The target is a cAMP-binding protein from Rhodobacterales, possibly a single domain of it.

Target sequence: MLITFSAGDFVYKAQDKPDGAFLIHTGVVEVLSNTGFLLGTLNKGEIFGEIGELLSERRSVSARAKTNCTLMHIEAITLEKKLDECDAALKGILRSLALRLQSADRNYEELWNELQIYKSIKPND

Starting nanobody, numbered sequentially like the target: QVQLVESGGGLVQAGGSLRLSCAASGRTSSIFFYGWFRQAPGKEREIVGAIFDIFGFPYYADSVRGRVTISRDYAQNTVYLQMNSLKPEDTAVYYCAAEDYSNDGPLTTPAGYDYWGQGTQVTVSS

Modelled complex:
């Protein structure tokens, strides 16, 4: 199913119950932490929202349209069928990579926050 | 430099099934979506469905949902359109099309597609 979003619209927010994934047909999507920290951007051809389905978890991040976007919604049952077709070892590797990405995102935000604290208490100039 | 060749068209009785093939060749690494379109006599070319090339996720037009399946054979670089429960109104020339990643046109219109096959005739008799 094709869905359009205007710039600034949230595709989903952190802690939402996952309902499949999305493929970017046109536009740019921002990935935000639960506090609103920009973790990165996703472009045409990228799929997002799959980690919650893969790990059976609520959305760990928010997704917001940076530009007007056209997304293809990939239903949860479709994604589950694709994952069930995977070799068990490959599926385990994908889960491991998903967990490591979540950890890297948390570490990125923590380091950014620490840097901002140092900048605010350090004499400038 | 993408060439698309459809095959598998023909005459089929109403209620029957038919599978169309689209063999792709050339510089196909930049293809984002493959699409199936059809054009009945006196009508505009309309989308039947499309498939995201890399992961094989399909889109289907509402008029054919539940009756068609699009699939991808990566080894043969071929896209299939399986049509079931065919009706006389499915009679049309069926076209395979491909969207380059650089094309930002709509997925559901001919303008979104850069490469086209010659078409294959499907005729459904009552």
């Amino acid at each position: 199913m094709l869905i359009t979003f205007s710039a600034g619209d949230f595709v989903y927010k952190a802690q939402d119950k996952p309902d499949g994934a999305f493929l970017i047909h046109t536009g740019v999507v921002e990935v935000l932490s639960n506090t609103g920290f920009l973790l990165g951007t996703l472009n045409k051809g990228e799929i997002f929202g799959e980690i919650g389905e893969l790990l059976s978890e609520r959305r760990s991040v928010s997704a917001r349209a940076k530009t007007n976007c056209t997304l293809m919604h990939i239903e949860a049952i479709t994604l589950e069928k694709k994952l069930d077709e995977c070799d068990a070892a490959l599926k385990g590797i994908l889960r491991s990579l998903a967990l490591r990405l979540q950890s890297a995102d948390r570490n990125y935000e923590e380091l950014w926050n620490e840097l901002q604290i140092y900048k605010s208490i350090k004499p400038n100039d | 430099q993408v060439q698309l060749v459809e095959s598998g068209g023909g005459l089929v009785q109403a209620g029957g099934s038919l599978r169309l093939s689209c063999a792709a060749s050339g510089r196909t690494s930049s293809i984002f979506f493959y699409g199936w379109f059809r054009q009945a006599p006196g009508k505009e070319r309309e989308i039947v469905g499309a498939i995201f090339d890399i992961f094989g996720f399909p889109y289907y037009a509402d008029s054919v949902r539940g009756r068609v399946t699009i699939s991808r054979d990566y080894a043969q670089n071929t896209v299939y359109l399986q049509m079931n429960s065919l009706k006389p109104e499915d009679t049309a020339v069926y076209y395979c099309a491909a969207e380059d990643y650089s094309n930002d046109g709509p997925l559901t219109t001919p303008a979104g597609y850069d490469y086209w096959g010659q078409g294959t005739q499907v005729t459904v008799s009552s």

Every structure and outcome here is a computer prediction, and none has been measured in a laboratory.

## Mutant 1

The binder's D104, in CDR3, forms a salt bridge with target K44. What does D104L do?

The mutant ranks lower, so the starting design remains the incumbent. L104 only grazes target T26, and the binder's E99 pairs with K44 instead. Leucine offers the lysine's amine no polar partner, and the substitute bridge apparently fails to compensate.

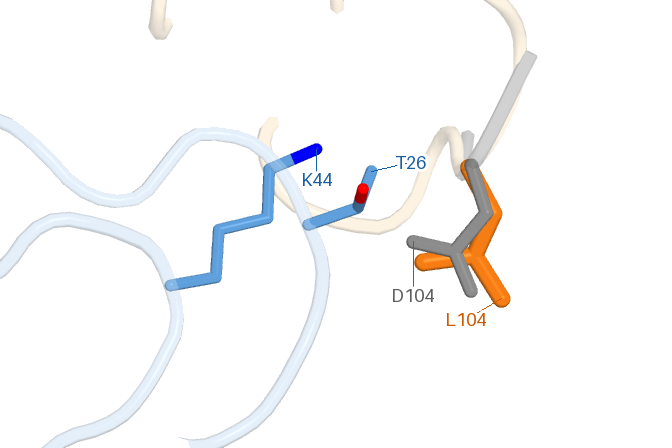
D104L near target T26 and K44, with the old side chain gray, the new one orange and target residues blue. Dashes in these pictures mark polar contacts in a single prediction; the discussion ignores those that don't recur across predictions.

## Mutant 2

Y59 in CDR2 rests against target L2, while D100 in CDR3 has no consistent contact. How does Y59K+D100G fare?

The predicted effect is strongly negative, and the mutant cannot be placed reliably on the target. Lysine removes an aromatic ring and glycine may loosen CDR3, but this pair cannot show which edit matters.

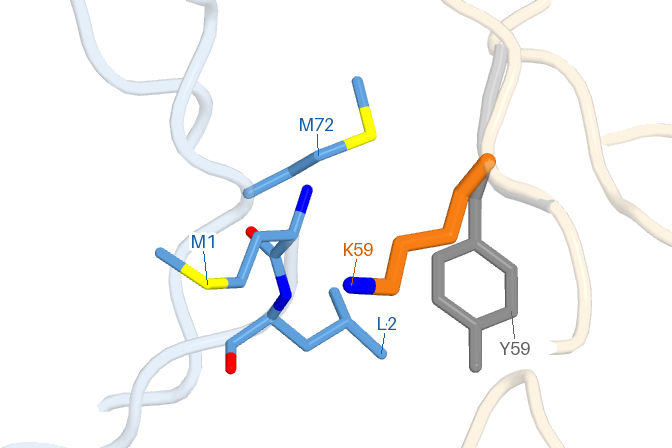
Y59K overlaid on the incumbent's pose, with target M1, L2 and M72.

## Mutant 3

F33 in CDR1 sits against target L23, H25 and M72, and L107 in CDR3 against target L2 and H25. What follows from F33D+L107P?

The modelled interface deteriorates sharply, leaving no trustworthy pose. Aspartate would put a charge on a largely nonpolar patch, and proline would constrain the loop's backbone. Either could be responsible.

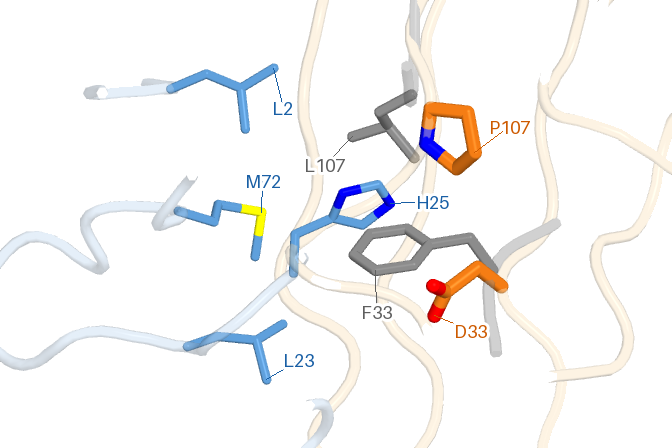
F33D+L107P overlaid on the incumbent's pose, with target L2, L23, H25 and M72.

## Mutant 4

I54 in CDR2 makes no lasting contact, and G105 in CDR3 just brushes target H25. Where does I54R+G105S rank?

It ranks higher and becomes the incumbent. R54 lightly touches target G45, and S105 still only brushes H25. Nearby, the binder's F57 trades target M72 for L79. These small changes do not clearly explain the gain, and neither edit can be credited alone.

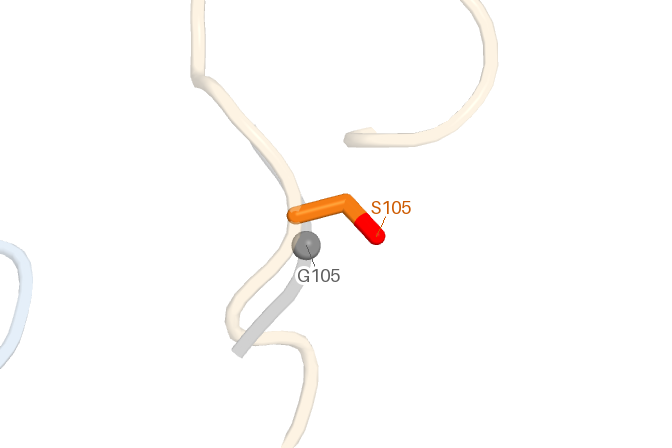
G105S, with no target residue close enough to be drawn.

## Mutant 5

F57 in CDR2 now lies against target I47 and I74 on the strands and T78, L79 and K82 on a helix. D104 still bridges to target K44. What comes of F57Y+D104T?

The predicted effect is negative. Y57 keeps I74 and T78 and gains M72, but loses I47, L79 and K82, while the binder's F55 picks up I74 and K82. T104 merely skims target T26. The binder's E99 takes over the salt bridge but packs less on target H25, and its Y101 loses a hydrogen bond to the K44 backbone. The added hydroxyl may suit the nonpolar site poorly, and threonine may be unable to reach the lysine's amine.

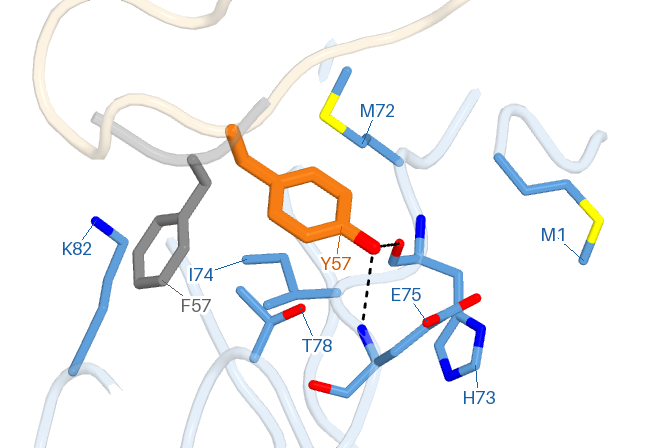
F57Y among target M1, M72, H73, I74, E75, T78 and K82.

## Mutant 6

Beside the binder's F57, which spans the target's strands and helix, P58 makes slight contact with target M72. How does F57V+P58S compare?

The mutant ranks below the incumbent. V57 reaches only target M72 and I74, and S58 grazes M1 and M72. The binder's F55 gains contact with I74 and K82, including a backbone hydrogen bond to K82. Valine is probably too small to span the site, although losing proline's rigidity could also contribute.

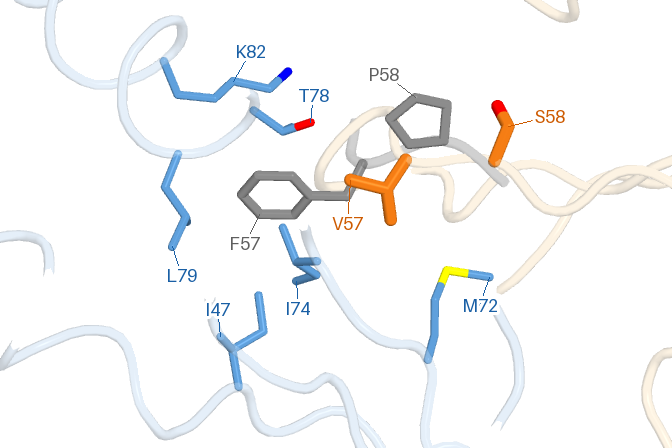
F57V+P58S with target I47, M72, I74, T78, L79 and K82.

## Mutant 7

The binder's Y59 contacts target M1 and L2, and E99 in CDR3 both leans on and hydrogen-bonds to target H25. What is the effect of Y59K+E99Q?

The modelled interface improves, and both edits are carried forward. K59 lies along target M1, M72 and H73 and hydrogen-bonds to the H73 backbone. Q99 retains the hydrogen bond to H25, while the binder's L107 and T108 gain contact with M1.

Lysine plausibly fits because its long chain can pack while its amine reaches a backbone carbonyl. Since mutant 2 also carried Y59K, D100G becomes the likelier culprit there, though the backgrounds differ. The present gain cannot be divided between K59 and Q99.

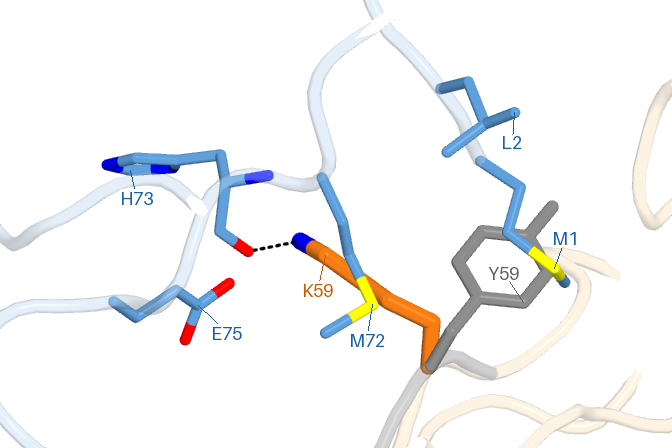
Y59K with target M1, L2, M72, H73 and E75.

## Mutant 8

F52 in CDR2 touches the hydrophobic target residues L23 and I47. What happens with F52D?

The predicted effect is positive, making this the new incumbent. D52 keeps contact with L23 but not I47, and the binder's F55 now reaches L23 as well. A smaller residue may give F55 room to settle. No salt bridge appears, so the contacts do not show why the charge would help.

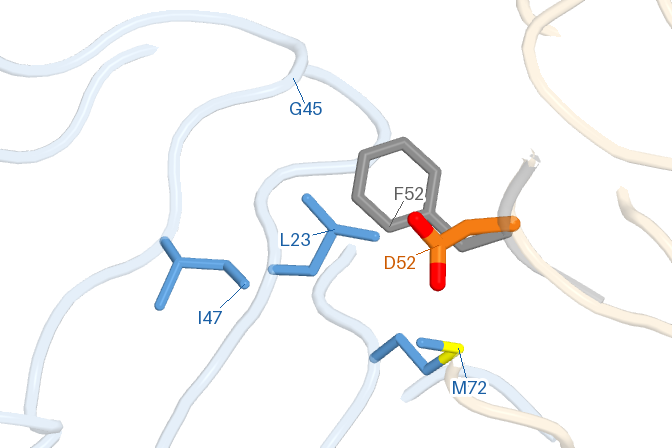
F52D with target L23, G45, I47 and M72.

## Mutant 9

The binder's F33 covers target L23, H25 and M72, and its D104 touches target T26 while pairing with K44. How does F33Y+D104R turn out?

It ranks far lower, with no dependable placement on the target. Arginine would set a positive charge beside K44, and tyrosine would push a hydroxyl into a mostly nonpolar patch. Both are plausible causes.

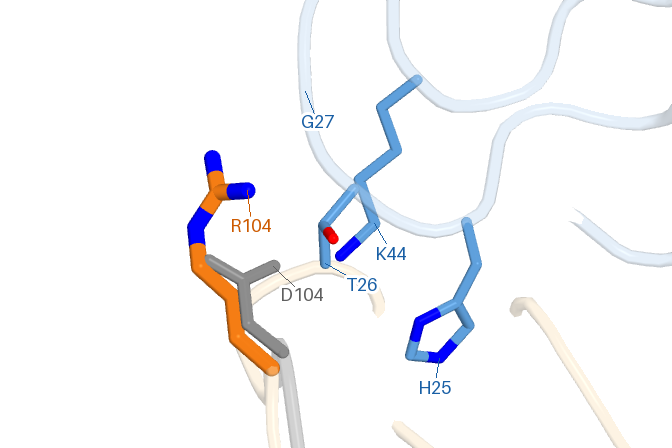
D104R overlaid on the incumbent's pose, with target H25, T26, G27 and K44.

## Mutant 10

F32 in CDR1 lies against target H25, K44 and G45, and T108 in CDR3 against target M1. What does F32Y+T108S bring?

The modelled interface deteriorates markedly. Yet Y32 keeps the old contacts and adds hydrogen bonds to the backbone of target I24 and G45, and the binder's R54 also bonds to the G45 backbone. S108 loses M1, perhaps for want of threonine's methyl group. The contacts do not explain so large a drop, which shows that extra hydrogen bonds need not raise a design's rank.

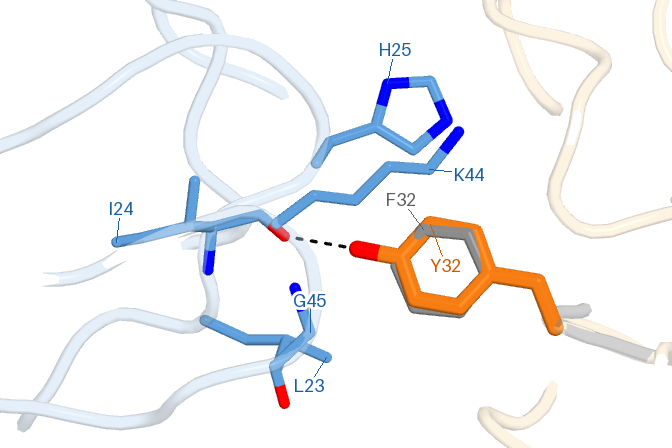
F32Y with target L23, I24, H25, K44 and G45.

## Mutant 11

The binder's F33 rests on target L23, H25 and M72, while N103 in CDR3 hydrogen-bonds through its backbone to target K44. What about F33H+N103E?

The predicted effect is heavily negative, and the pose becomes uncertain. Histidine keeps a ring but is smaller and more polar, and glutamate might disturb the loop around K44. Every replacement of F33 so far adds polarity and accompanies a steep fall, though always alongside another edit.

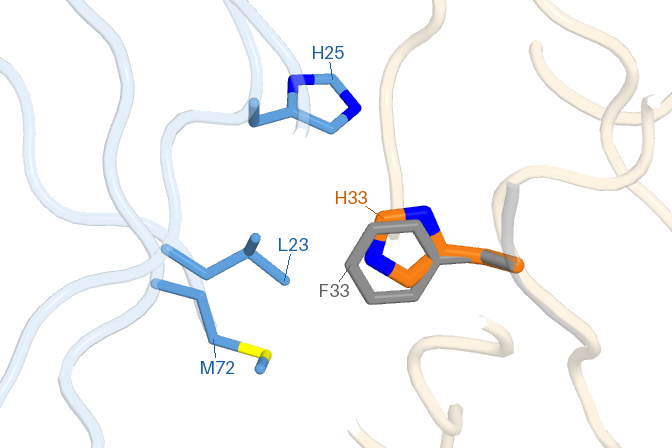
F33H overlaid on the incumbent's pose, with target L23, H25 and M72.

## Mutant 12

Y101 in CDR3 lies along target K44 and hydrogen-bonds with it, using both its own backbone and the lysine's. The binder's L107 contacts target M1, L2 and H25. Where does Y101I+L107D land?

It ranks much lower, and no convincing complex emerges. Isoleucine lacks a flat ring to lay against the lysine, and aspartate would place a charge beside the nonpolar M1 and L2. Their effects cannot be separated here.

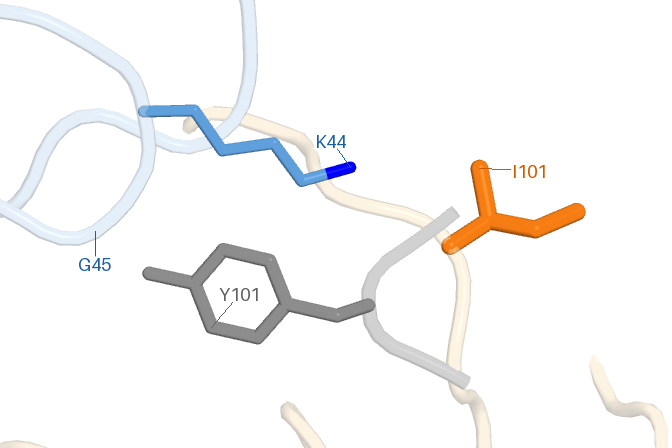
Y101I overlaid on the incumbent's pose, with target K44 and G45.

## Mutant 13

The binder's F57 still contacts target I47, I74, T78, L79 and K82. What does F57T do by itself?

The modelled interface deteriorates severely, and the binder's position is no longer well defined. This single edit isolates the importance of F57. Together with the tyrosine and valine mutants, it suggests that the site needs both bulk and a nonpolar surface, and threonine falls short on each.

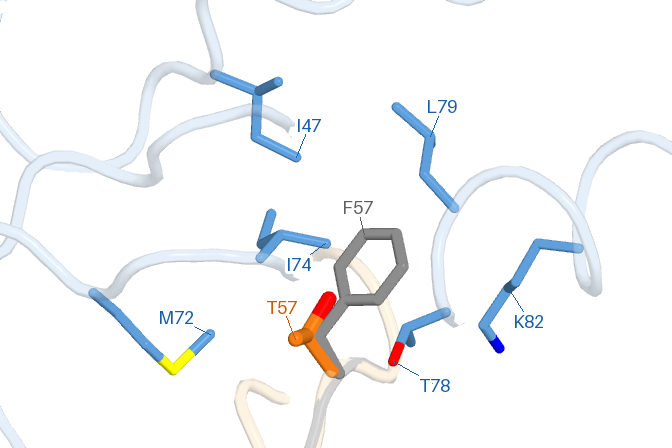
F57T overlaid on the incumbent's pose, with target I47, M72, I74, T78, L79 and K82.

## Mutant 14

The binder's Y101 flanks target K44, and its L107 sits against target M1, L2 and H25. How does Y101R+L107D perform?

The predicted effect is strongly negative, again without a reliable pose. L107D is shared with mutant 12, and L107P appeared in mutant 3, so losing this leucine is a reasonable suspect. Arginine at 101 could also repel K44, however.

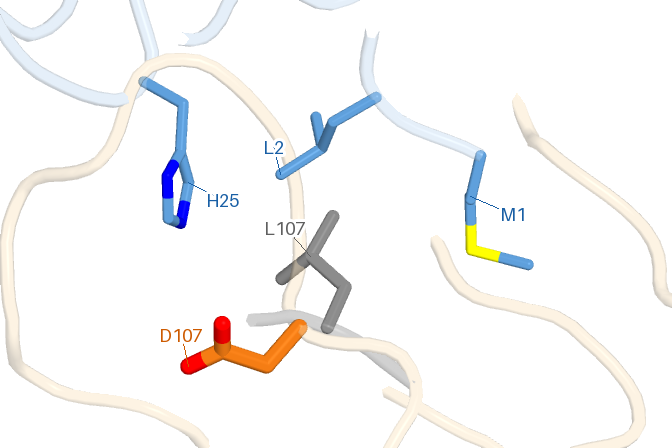
L107D overlaid on the incumbent's pose, with target M1, L2 and H25.

## Mutant 15

The binder's D104 touches target T26 and forms a salt bridge with K44. What changes with D104N?

The mutant ranks about level with the incumbent, which stays. N104 keeps the T26 contact and hydrogen-bonds to K44. The negative charge therefore seems dispensable if a similarly shaped side chain accepts a hydrogen bond, something not seen with leucine, threonine or arginine.

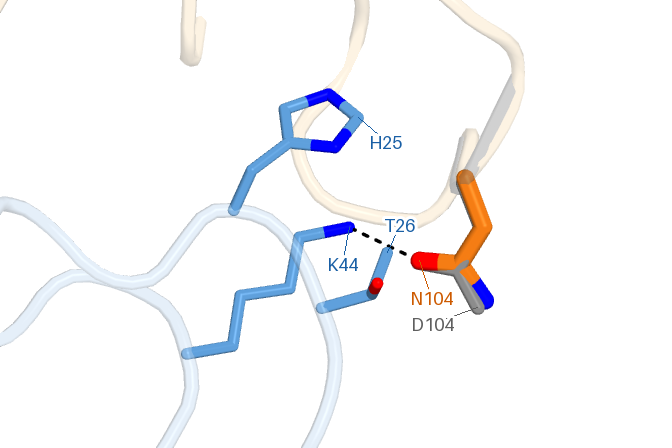
D104N with target H25, T26 and K44.

## Mutant 16

The binder's Y101 packs along target K44 and shares hydrogen bonds with it. What is the result of Y101H?

The predicted effect is neutral, and the edit is not kept. H101 preserves the packing and the hydrogen bond from its own backbone, but loses the one to the K44 backbone. That bond appears expendable, and a smaller aromatic ring seems sufficient.

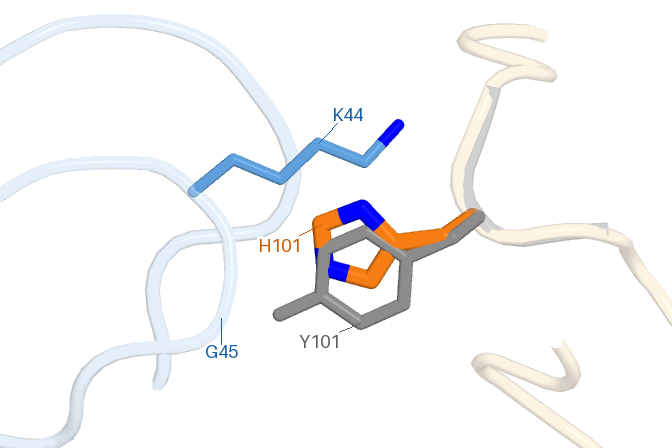
Y101H with target K44 and G45.

## What the predictions favor

The best design is mutant 8, carrying F52D+I54R+Y59K+E99Q+G105S. It ranks far higher than the start, and its interface is predicted with confidence.

Final sequence: QVQLVESGGGLVQAGGSLRLSCAASGRTSSIFFYGWFRQAPGKEREIVGAIDDRFGFPKYADSVRGRVTISRDYAQNTVYLQMNSLKPEDTAVYYCAAQDYSNDSPLTTPAGYDYWGQGTQVTVSS

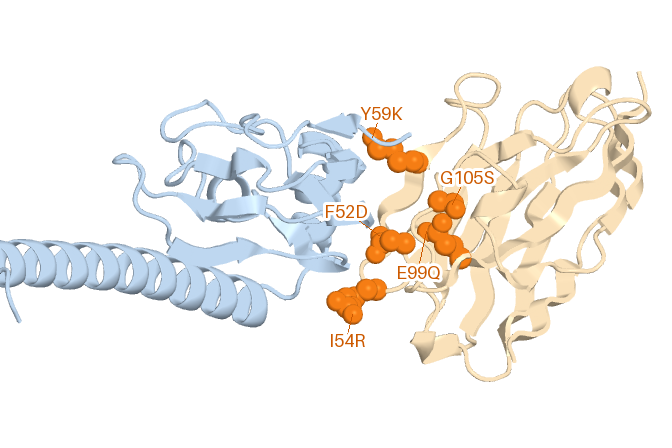
The final complex, with the target pale blue, the binder pale orange and side chains that differ from the start as orange spheres.

The predictions favor a large nonpolar ring at binder position 57, spanning target I47, I74 and the helix from T78 to K82. They also favor keeping the binder's F33 over target L23, H25 and M72, and its L107 against M1, L2 and H25, although that evidence comes from paired edits. The same caution applies to keeping binder F32, D100, N103 and T108.

Around target K44, the modelled interface prefers aspartate or asparagine at binder position 104 and accepts tyrosine or histidine at 101. Aspartate outranks phenylalanine at 52, with the binder's F55 covering target L23 and I47. The binder's K59, reaching the target H73 backbone, and Q99, bonding to H25, are favored as a pair, as are R54 and S105 for less evident reasons.

The predictions advise against smaller or more polar residues at binder positions 33 and 57, aspartate or proline at 107, and a nonpolar or positive side chain at 104 facing target K44.